The target is a cold shock domain-containing protein from Actinomycetes, possibly just one domain of it.

Target sequence: MVKGKVIRFDAVRGYGFVAPDDGGEDVFIHVNDLDVDKHLISTGAIVEFDIEEGDRGPKASRARLVERGASERPVGGGYSGGEEGDCDILTAKEYRDEVTEALLNAAPTMTAEQIVRVRQRLIQLAGNHGWVES

The binder is a helical miniprotein of 75 residues.

Starting sequence: SMEEIKEAFERFKNATAEEMEDAFREFRDLIDEHQHLGKDFAYLADYYEDNPSLSILIALADLAIELYEKIKAAQ

This is the structural model for those sequences.
Amino acid sequence: MVKGKVIRFDAVRGYGFVAPDDGGEDVFIHVNDLDVDKHLISTGAIVEFDIEEGDRGPKASRARLVERGASERPVGGGYSGGEEGDCDILTAKEYRDEVTEALLNAAPTMTAEQIVRVRQRLIQLAGNHGWVES
Amino acid sequence: SMEEIKEAFERFKNATAEEMEDAFREFRDLIDEHQHLGKDFAYLADYYEDNPSLSILIALADLAIELYEKIKAAQ
């Protein structure tokens, strides 16, 4: 187990990179390998993880959140309901994930580019109306 | 060649869910020598091999749009 600081995290695409406290190469991390609510991860977060050798470089596994990042408000707690019909405020990342899954399920004939472009416009629309947290 | 890369990129971005994995693999194999221009794509592509999903393929397509523009600019 190694501790490291999240140096960048692409919430839309679901991955980021962590700088290990012991030094060395930045370590790739994917949201699937986080054992906490993935909406709690931001730049500056401290995570604890195992390092595995990948073909492209080191990657994290079994990562857990130790300290939250520099994000001002705990927006991750804003979806505490999870109930159908509740008015939740989603992070942009949560919204992107739900829109992507909805499009793949409802319209399996959409092209990859169409899904990318449509969800980008829907994320922008939701942001303009304050439906999502940044 | 750039012609082959362009054709594979167009196939990937225009792929439906059924076509997407094959189109991704063709594009990835052709741009292997250009991976220095797309670190994120290279790492996520490697992750996909052990963790296949359509959601990751969409993220790879999103990254491929950026990567292709960088490859063109480098020509």

The site on the target has two parts. Strands present R8, Y15, F17, F28 and H30, with R13 and R56 on nearby loops, while helices present T100, L104, A112, I115 and V116 among charged residues.

All structures and binding outcomes here come from computation rather than experiment. Each design makes one or more swaps in the baseline, the best binder so far, and is compared with it.

## Design 1

What do Q35S, I58R and E66I do together?

The design ranks far lower. Binder position 35 loses its hydrogen bond to target R56, and position 66 its salt bridge to target R13. At 58, arginine trades contact with target T100, A112 and I115 for a salt bridge to D97, close to the like-charged R96. Any of these changes could contribute.

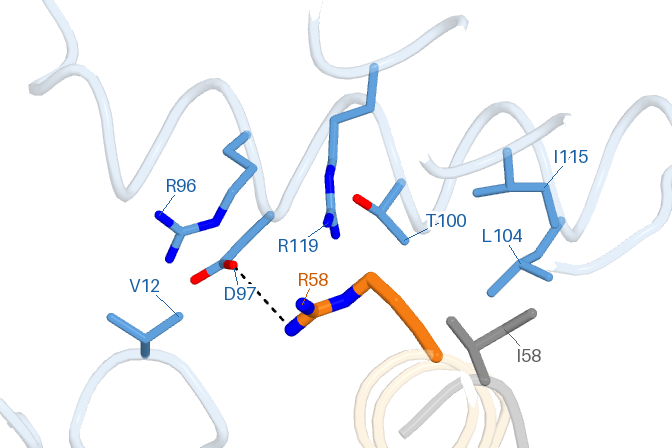
I58R near target R96, D97 and T100, with the old side chain gray, the new one orange and target residues blue. Only one of the repeated predictions is pictured each time, with dashes for its possible hydrogen bonds; only those that persist from model to model count as bonds in the text.

## Design 2

How does K13A, in the binder's first helix, fare?

It is predicted to be neutral and is not kept. Alanine no longer rests against target E113, but retains the backbone hydrogen bond to it and adds others to T111 and A112. This position seems to work mainly through its backbone.

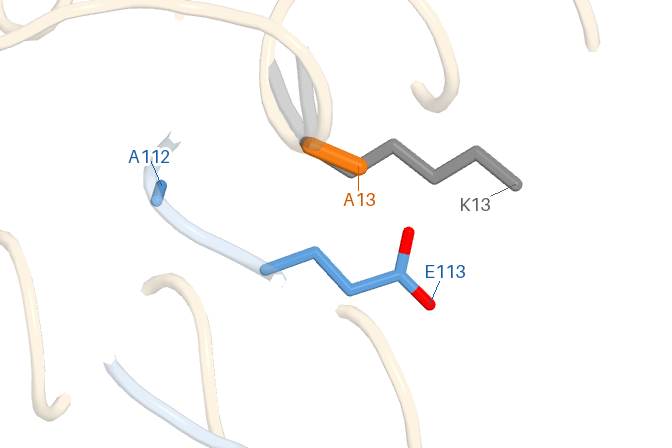
K13A beside target A112 and E113.

## Design 3

What follows from A61F in binder helix 4?

Predicted affinity is lower. Alanine only grazes target A112, whereas phenylalanine lies against A112, E113 and V116. Elsewhere, binder L44 loses contact with target Y15 and binder A17 gains target P108. These mixed changes do not clearly explain the drop.

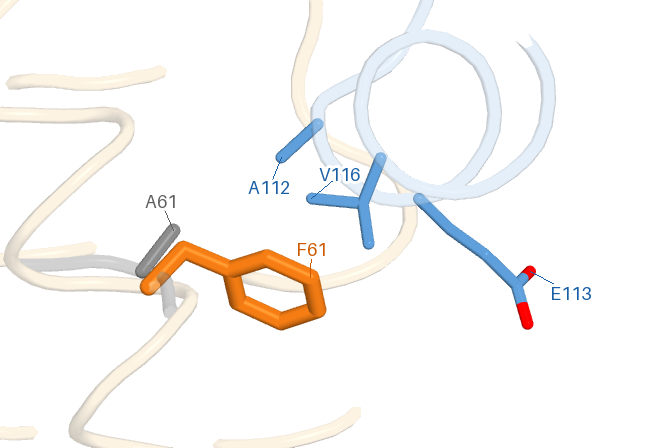
A61F with target A112, E113 and V116.

## Design 4

What is the effect of D40L in binder helix 3?

The swap is predicted to be strongly deleterious. Aspartate forms a salt bridge with target R8 and a hydrogen bond with Y15. Leucine's side chain can make neither, which may be why the binder can no longer be placed reliably.

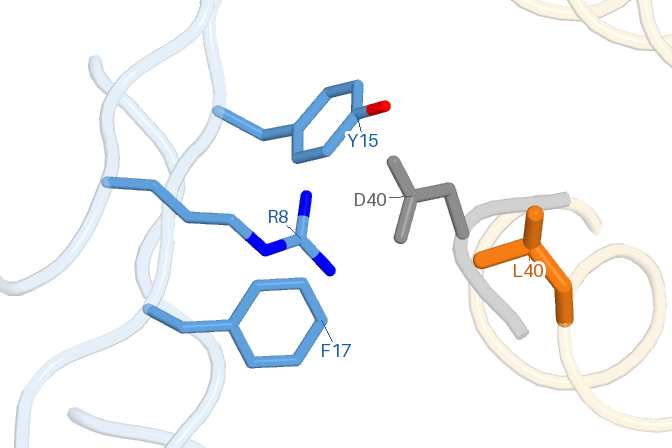
D40L laid onto the earlier pose, near target R8, Y15 and F17.

## Design 5

Where does a design with K13R, Y43A and L44I rank?

It ranks far lower, and its pose is uncertain. In the baseline, binder K13 meets target E113, binder L44 meets target Y15, and binder Y43 nestles among target F17, F28, R56 and G57. Removing that well-surrounded ring is a plausible cause, although the swaps are not tested separately.

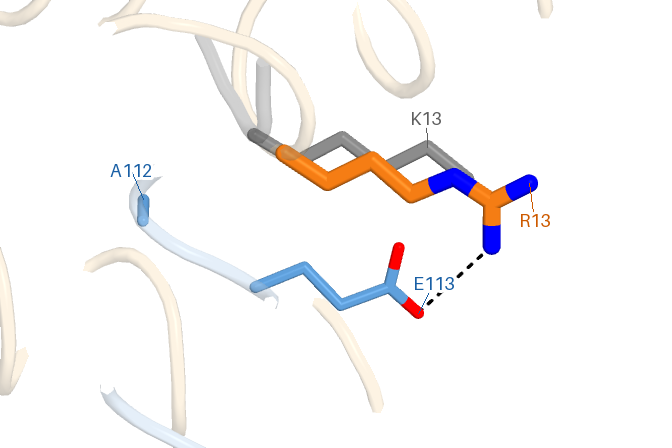
K13R next to target A112 and E113.

## Design 6

What happens with R28L in binder helix 2?

The design ranks higher and becomes the baseline. Neither side chain holds a lasting contact with the target here. Binder I65 gains contact with target E113, and binder Q35 loses its hydrogen bond to target R56, leaving the improvement without a clear explanation.

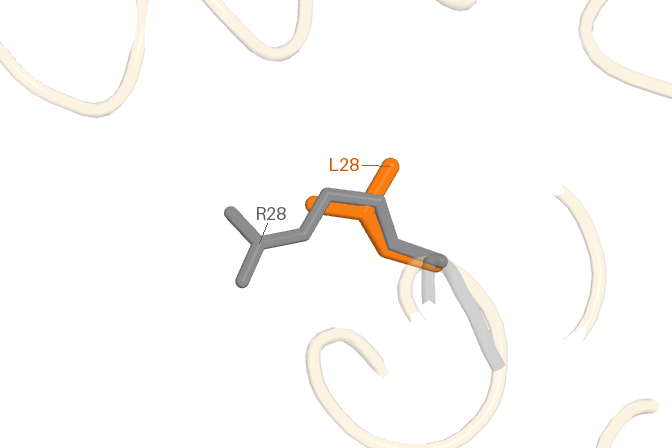
R28L, with no target residue near enough to draw.

## Design 7

How does S55F in binder helix 4 affect the prediction?

Predicted affinity is much lower. The small serine just brushes target D97, T100 and R119, and with phenylalanine no dependable pose emerges. A bulky, nonpolar ring may fit poorly in this polar spot.

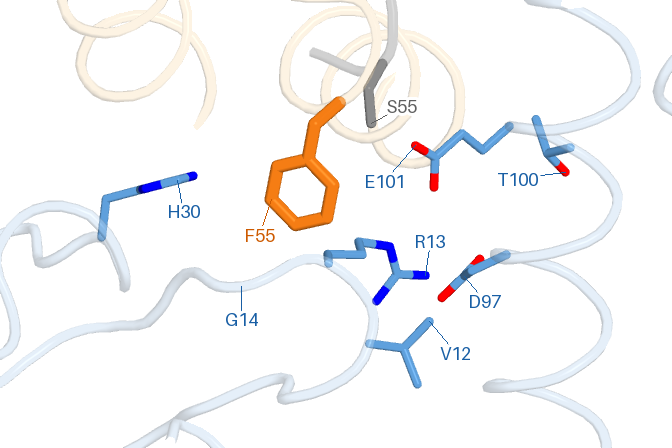
S55F among target R13, H30, D97, T100 and E101.

## Design 8

What does L54N do in binder helix 4?

It is predicted to be beneficial and joins R28L in the baseline. Leucine leans on target L104. Asparagine keeps that contact and adds a hydrogen bond to target E101, while binder S55 settles against target D97. An amide may suit this border between nonpolar and acidic surface.

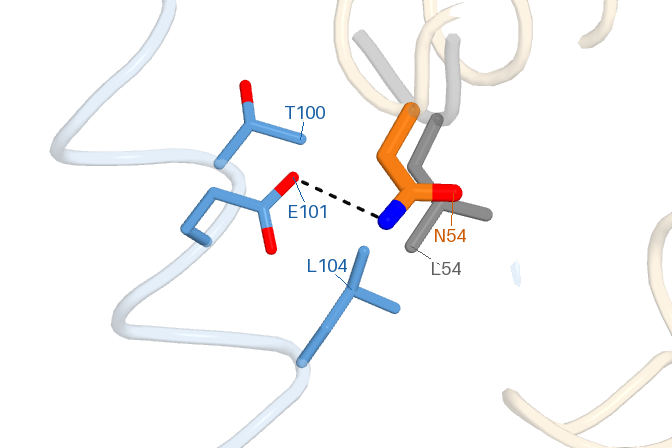
L54N alongside target T100, E101 and L104.

## Design 9

How does A61F fare with R28L and L54N in place?

It ranks far lower. The ring again reaches target A112, E113 and V116, where alanine makes little contact. Binder S55, however, loses target D97 and R119, and binder K13 loses a backbone hydrogen bond to target A112. Accommodating the ring may disturb the fit nearby.

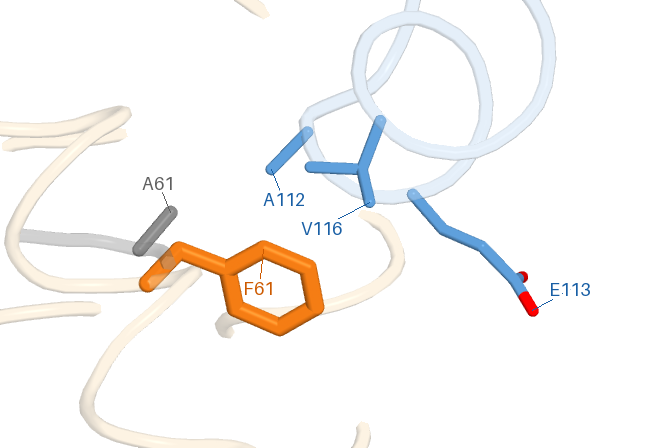
A61F near target A112, E113 and V116.

## Design 10

What comes of combining K13L, T16N and S55F?

The combination is predicted to be strongly deleterious. Binder position 13 keeps its backbone bonds to target A112 and E113, and position 16 stays against target T109. At 55, phenylalanine touches target D97, T100 and E101 but gives up serine's hydrogen bonds to D97 and R119. S55F is the likeliest cause, since it also ranks far lower alone in design 7.

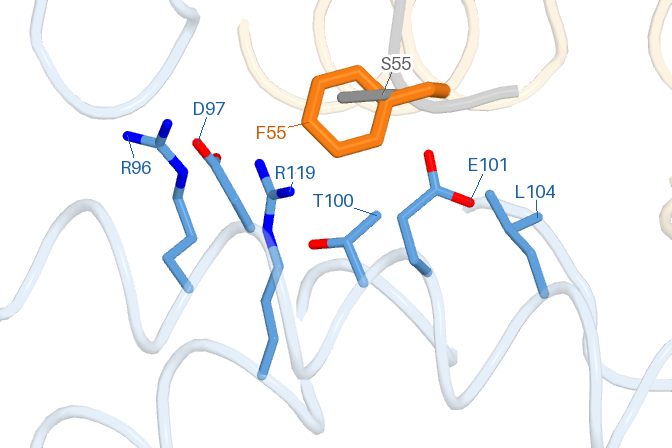
S55F with target D97, T100, E101 and R119.

## Design 11

What is the result of I58A in binder helix 4?

Predicted affinity is far lower. Isoleucine fills the space among target T100, I115, V116 and R119, while alanine scarcely reaches R119. The swap probably leaves a largely nonpolar hollow unfilled.

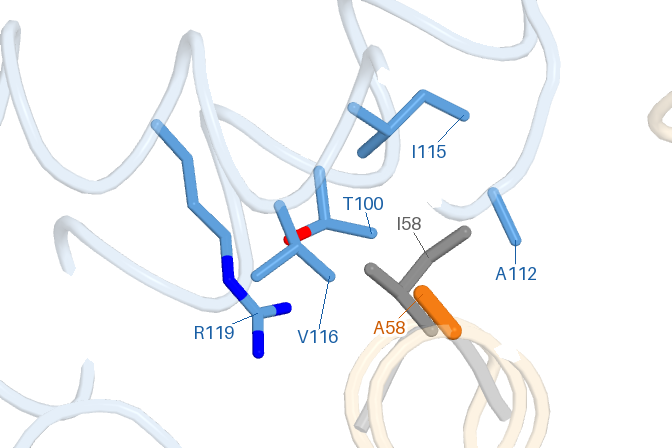
I58A facing target T100, I115, V116 and R119.

## Design 12

How do A15L, A42L and I56R perform together?

They rank far lower, with no trustworthy placement on the target. In the baseline, binder A15 shares a backbone hydrogen bond with target A112, binder A42 sits against target R56, and binder I56 against target H30. Added bulk or charge could upset these contacts, but no single swap can be blamed.

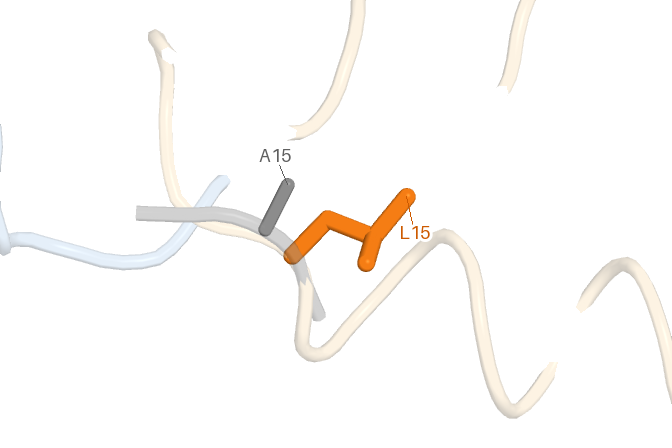
A15L, with no target residue within drawing range.

## Design 13

What do K13L, I58A and A61F yield in combination?

The design ranks higher, and all three swaps enter the baseline. Binder F61 now contacts target T100, I115, V116 and R119, the former partners of binder I58, as well as target A112. Binder A58 lies against target T100 and E101, and binder L13 preserves the backbone bonds to target A112 and E113.

I58A and A61F each rank far lower alone on the same baseline. A reasonable inference is that alanine makes room for the ring, which fills the space isoleucine leaves. The share due to K13L is not isolated.

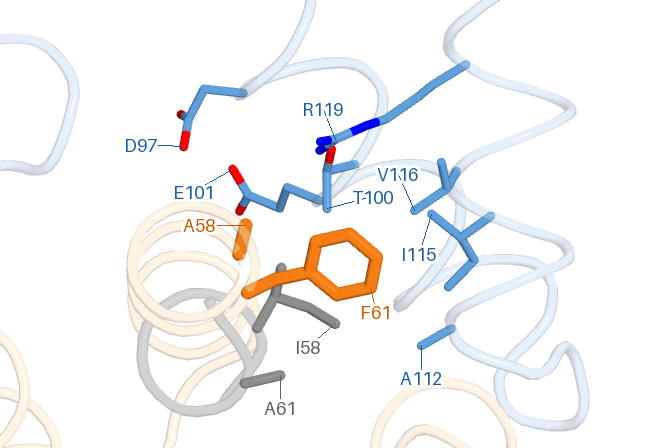
I58A and A61F among target T100, E101, A112, I115, V116 and R119.

## Design 14

Where does F61I leave the design?

It ranks about the same, so the baseline keeps phenylalanine. Isoleucine touches target L104 in place of the ring's broader set of partners, and binder D62 gains a salt bridge with target R13. These new contacts may offset the lost ones.

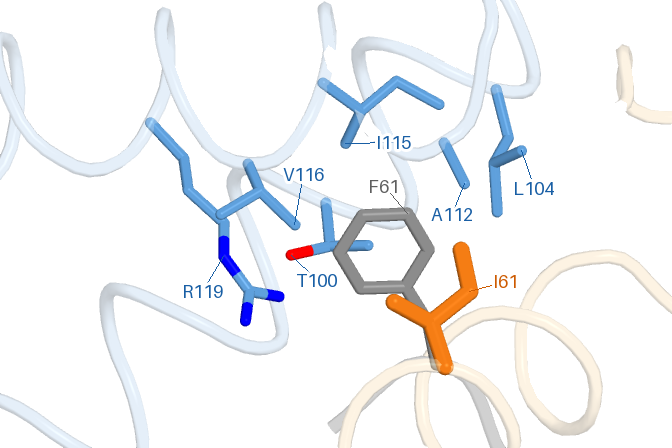
F61I near target T100, L104, I115 and V116.

## Design 15

What does A58Q change?

Predicted affinity is much lower. Alanine fits against target T100 and E101, but with glutamine the binder adopts a different pose, in which this residue only skims target Y95. There may be no room for a longer, polar side chain beside binder F61.

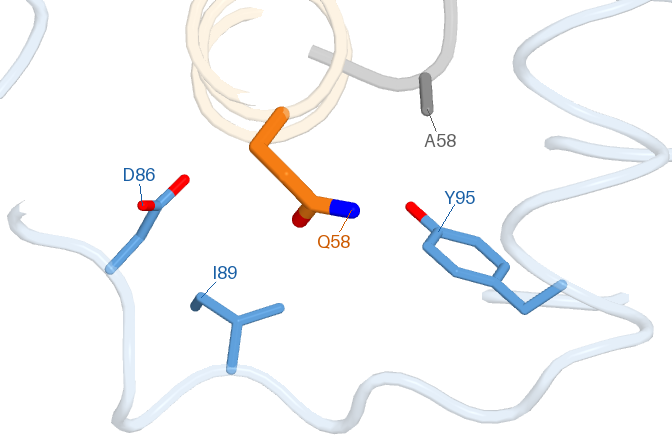
A58Q near target D86, I89 and Y95, with the old binder laid onto the new pose.

## Design 16

How do D40E, S55K and F61I compare with the baseline?

Together they are predicted to be neutral and are not adopted. Binder E40 keeps the salt bridge to target R8, though not the hydrogen bond to Y15. Where serine only grazes target E101, binder K55 pairs with target D97 but also nears the positive K38. Binder I61 again shifts to target L104. Retaining the acid at 40 may help make this set tolerable.

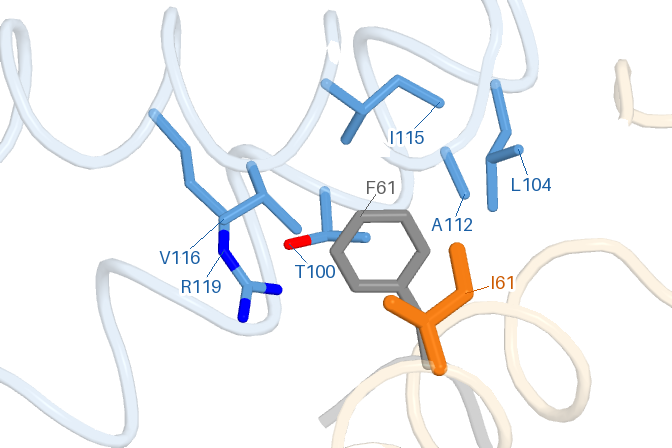
F61I beside target L104, A112, I115 and R119.

## Design 17

What happens with F61E?

The design ranks far lower. Glutamate holds none of the ring's contacts with target T100, A112, I115, V116 and R119, and binder F12 also loses target A112. Since isoleucine is tolerated here, the position appears to need nonpolar character more than a ring.

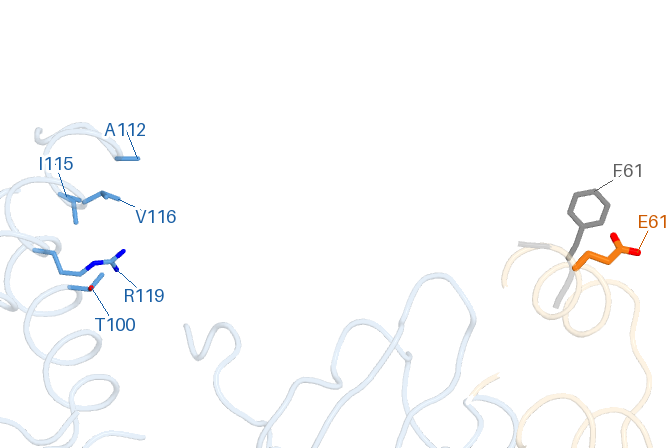
F61E with target T100, A112, I115, V116 and R119.

## Design 18

What is the joint effect of A17Y, Y43L and Y47M?

The set is predicted to be strongly deleterious. Binder Y17 keeps target P108 and adds L104. Binder L43 and M47 still touch the target's aromatic strands, but lose the tyrosines' hydrogen bonds to the target's R56 backbone and D33, respectively. Nonpolar contact alone may be insufficient there, though A17Y could also contribute.

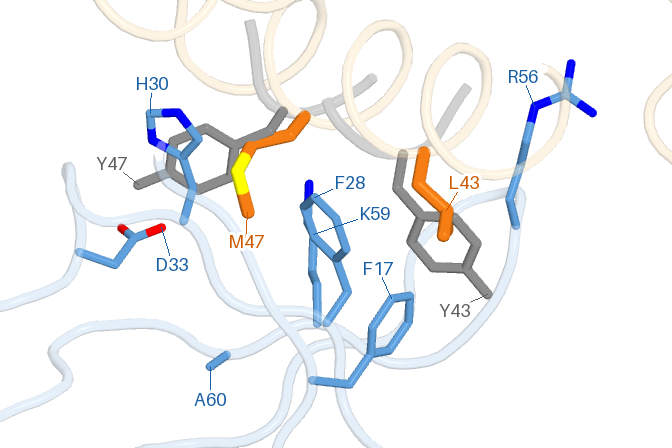
Y43L and Y47M over target F17, F28, H30, D33 and R56.

## Design 19

How does a design with N14S, D40N and D62P fare?

Its predicted affinity is far lower, and no pose is reliable. Binder N14 has only glancing contact with target T111 and E113, but the two acids form salt bridges: binder D40 with target R8, and binder D62 with target R96 and R119. Both charges vanish, and proline may also distort helix 4. These effects cannot be separated.

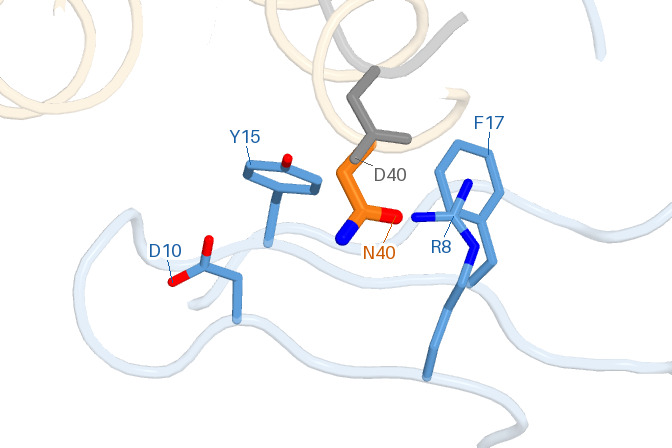
D40N laid onto the earlier pose, near target R8, D10, Y15 and F17.

## What the target wants

The best overall is design 13, which carries K13L, R28L, L54N, I58A and A61F and ranks far higher than the start.

Final sequence: SMEEIKEAFERFLNATAEEMEDAFREFLDLIDEHQHLGKDFAYLADYYEDNPSNSILAALFDLAIELYEKIKAAQ

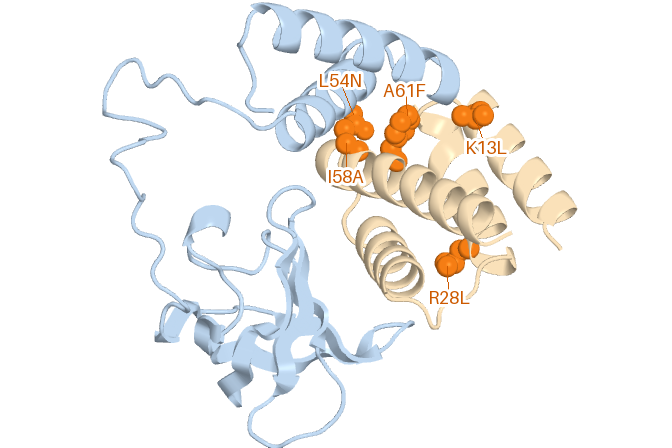
The whole final complex, with the target pale blue, the binder pale orange and side chains that differ from the start as orange spheres.

Against the target's strands, the predictions favor an acid at binder position 40 to pair with target R8. They also appear to favor tyrosines at 43 and 47, which cover target F17, F28 and H30 while making hydrogen bonds, though that evidence comes from combined swaps. Binder D50, D62 and E66 add salt bridges whose separate worth is untested.

Against the target's helices, the predictions favor one large nonpolar side chain between binder positions 58 and 61, ideally alanine at 58 with phenylalanine or isoleucine at 61. Asparagine is preferred to leucine at 54, and a polar residue suits 55. Binder positions 13, 15 and 17 make backbone hydrogen bonds. Leucine is favored at 28 for unclear reasons, although it touches target R56 in the final complex.

The predictions argue against leucine at binder position 40, phenylalanine at 55, glutamine at 58 and glutamate at 61, and against making 58 and 61 both bulky or both small.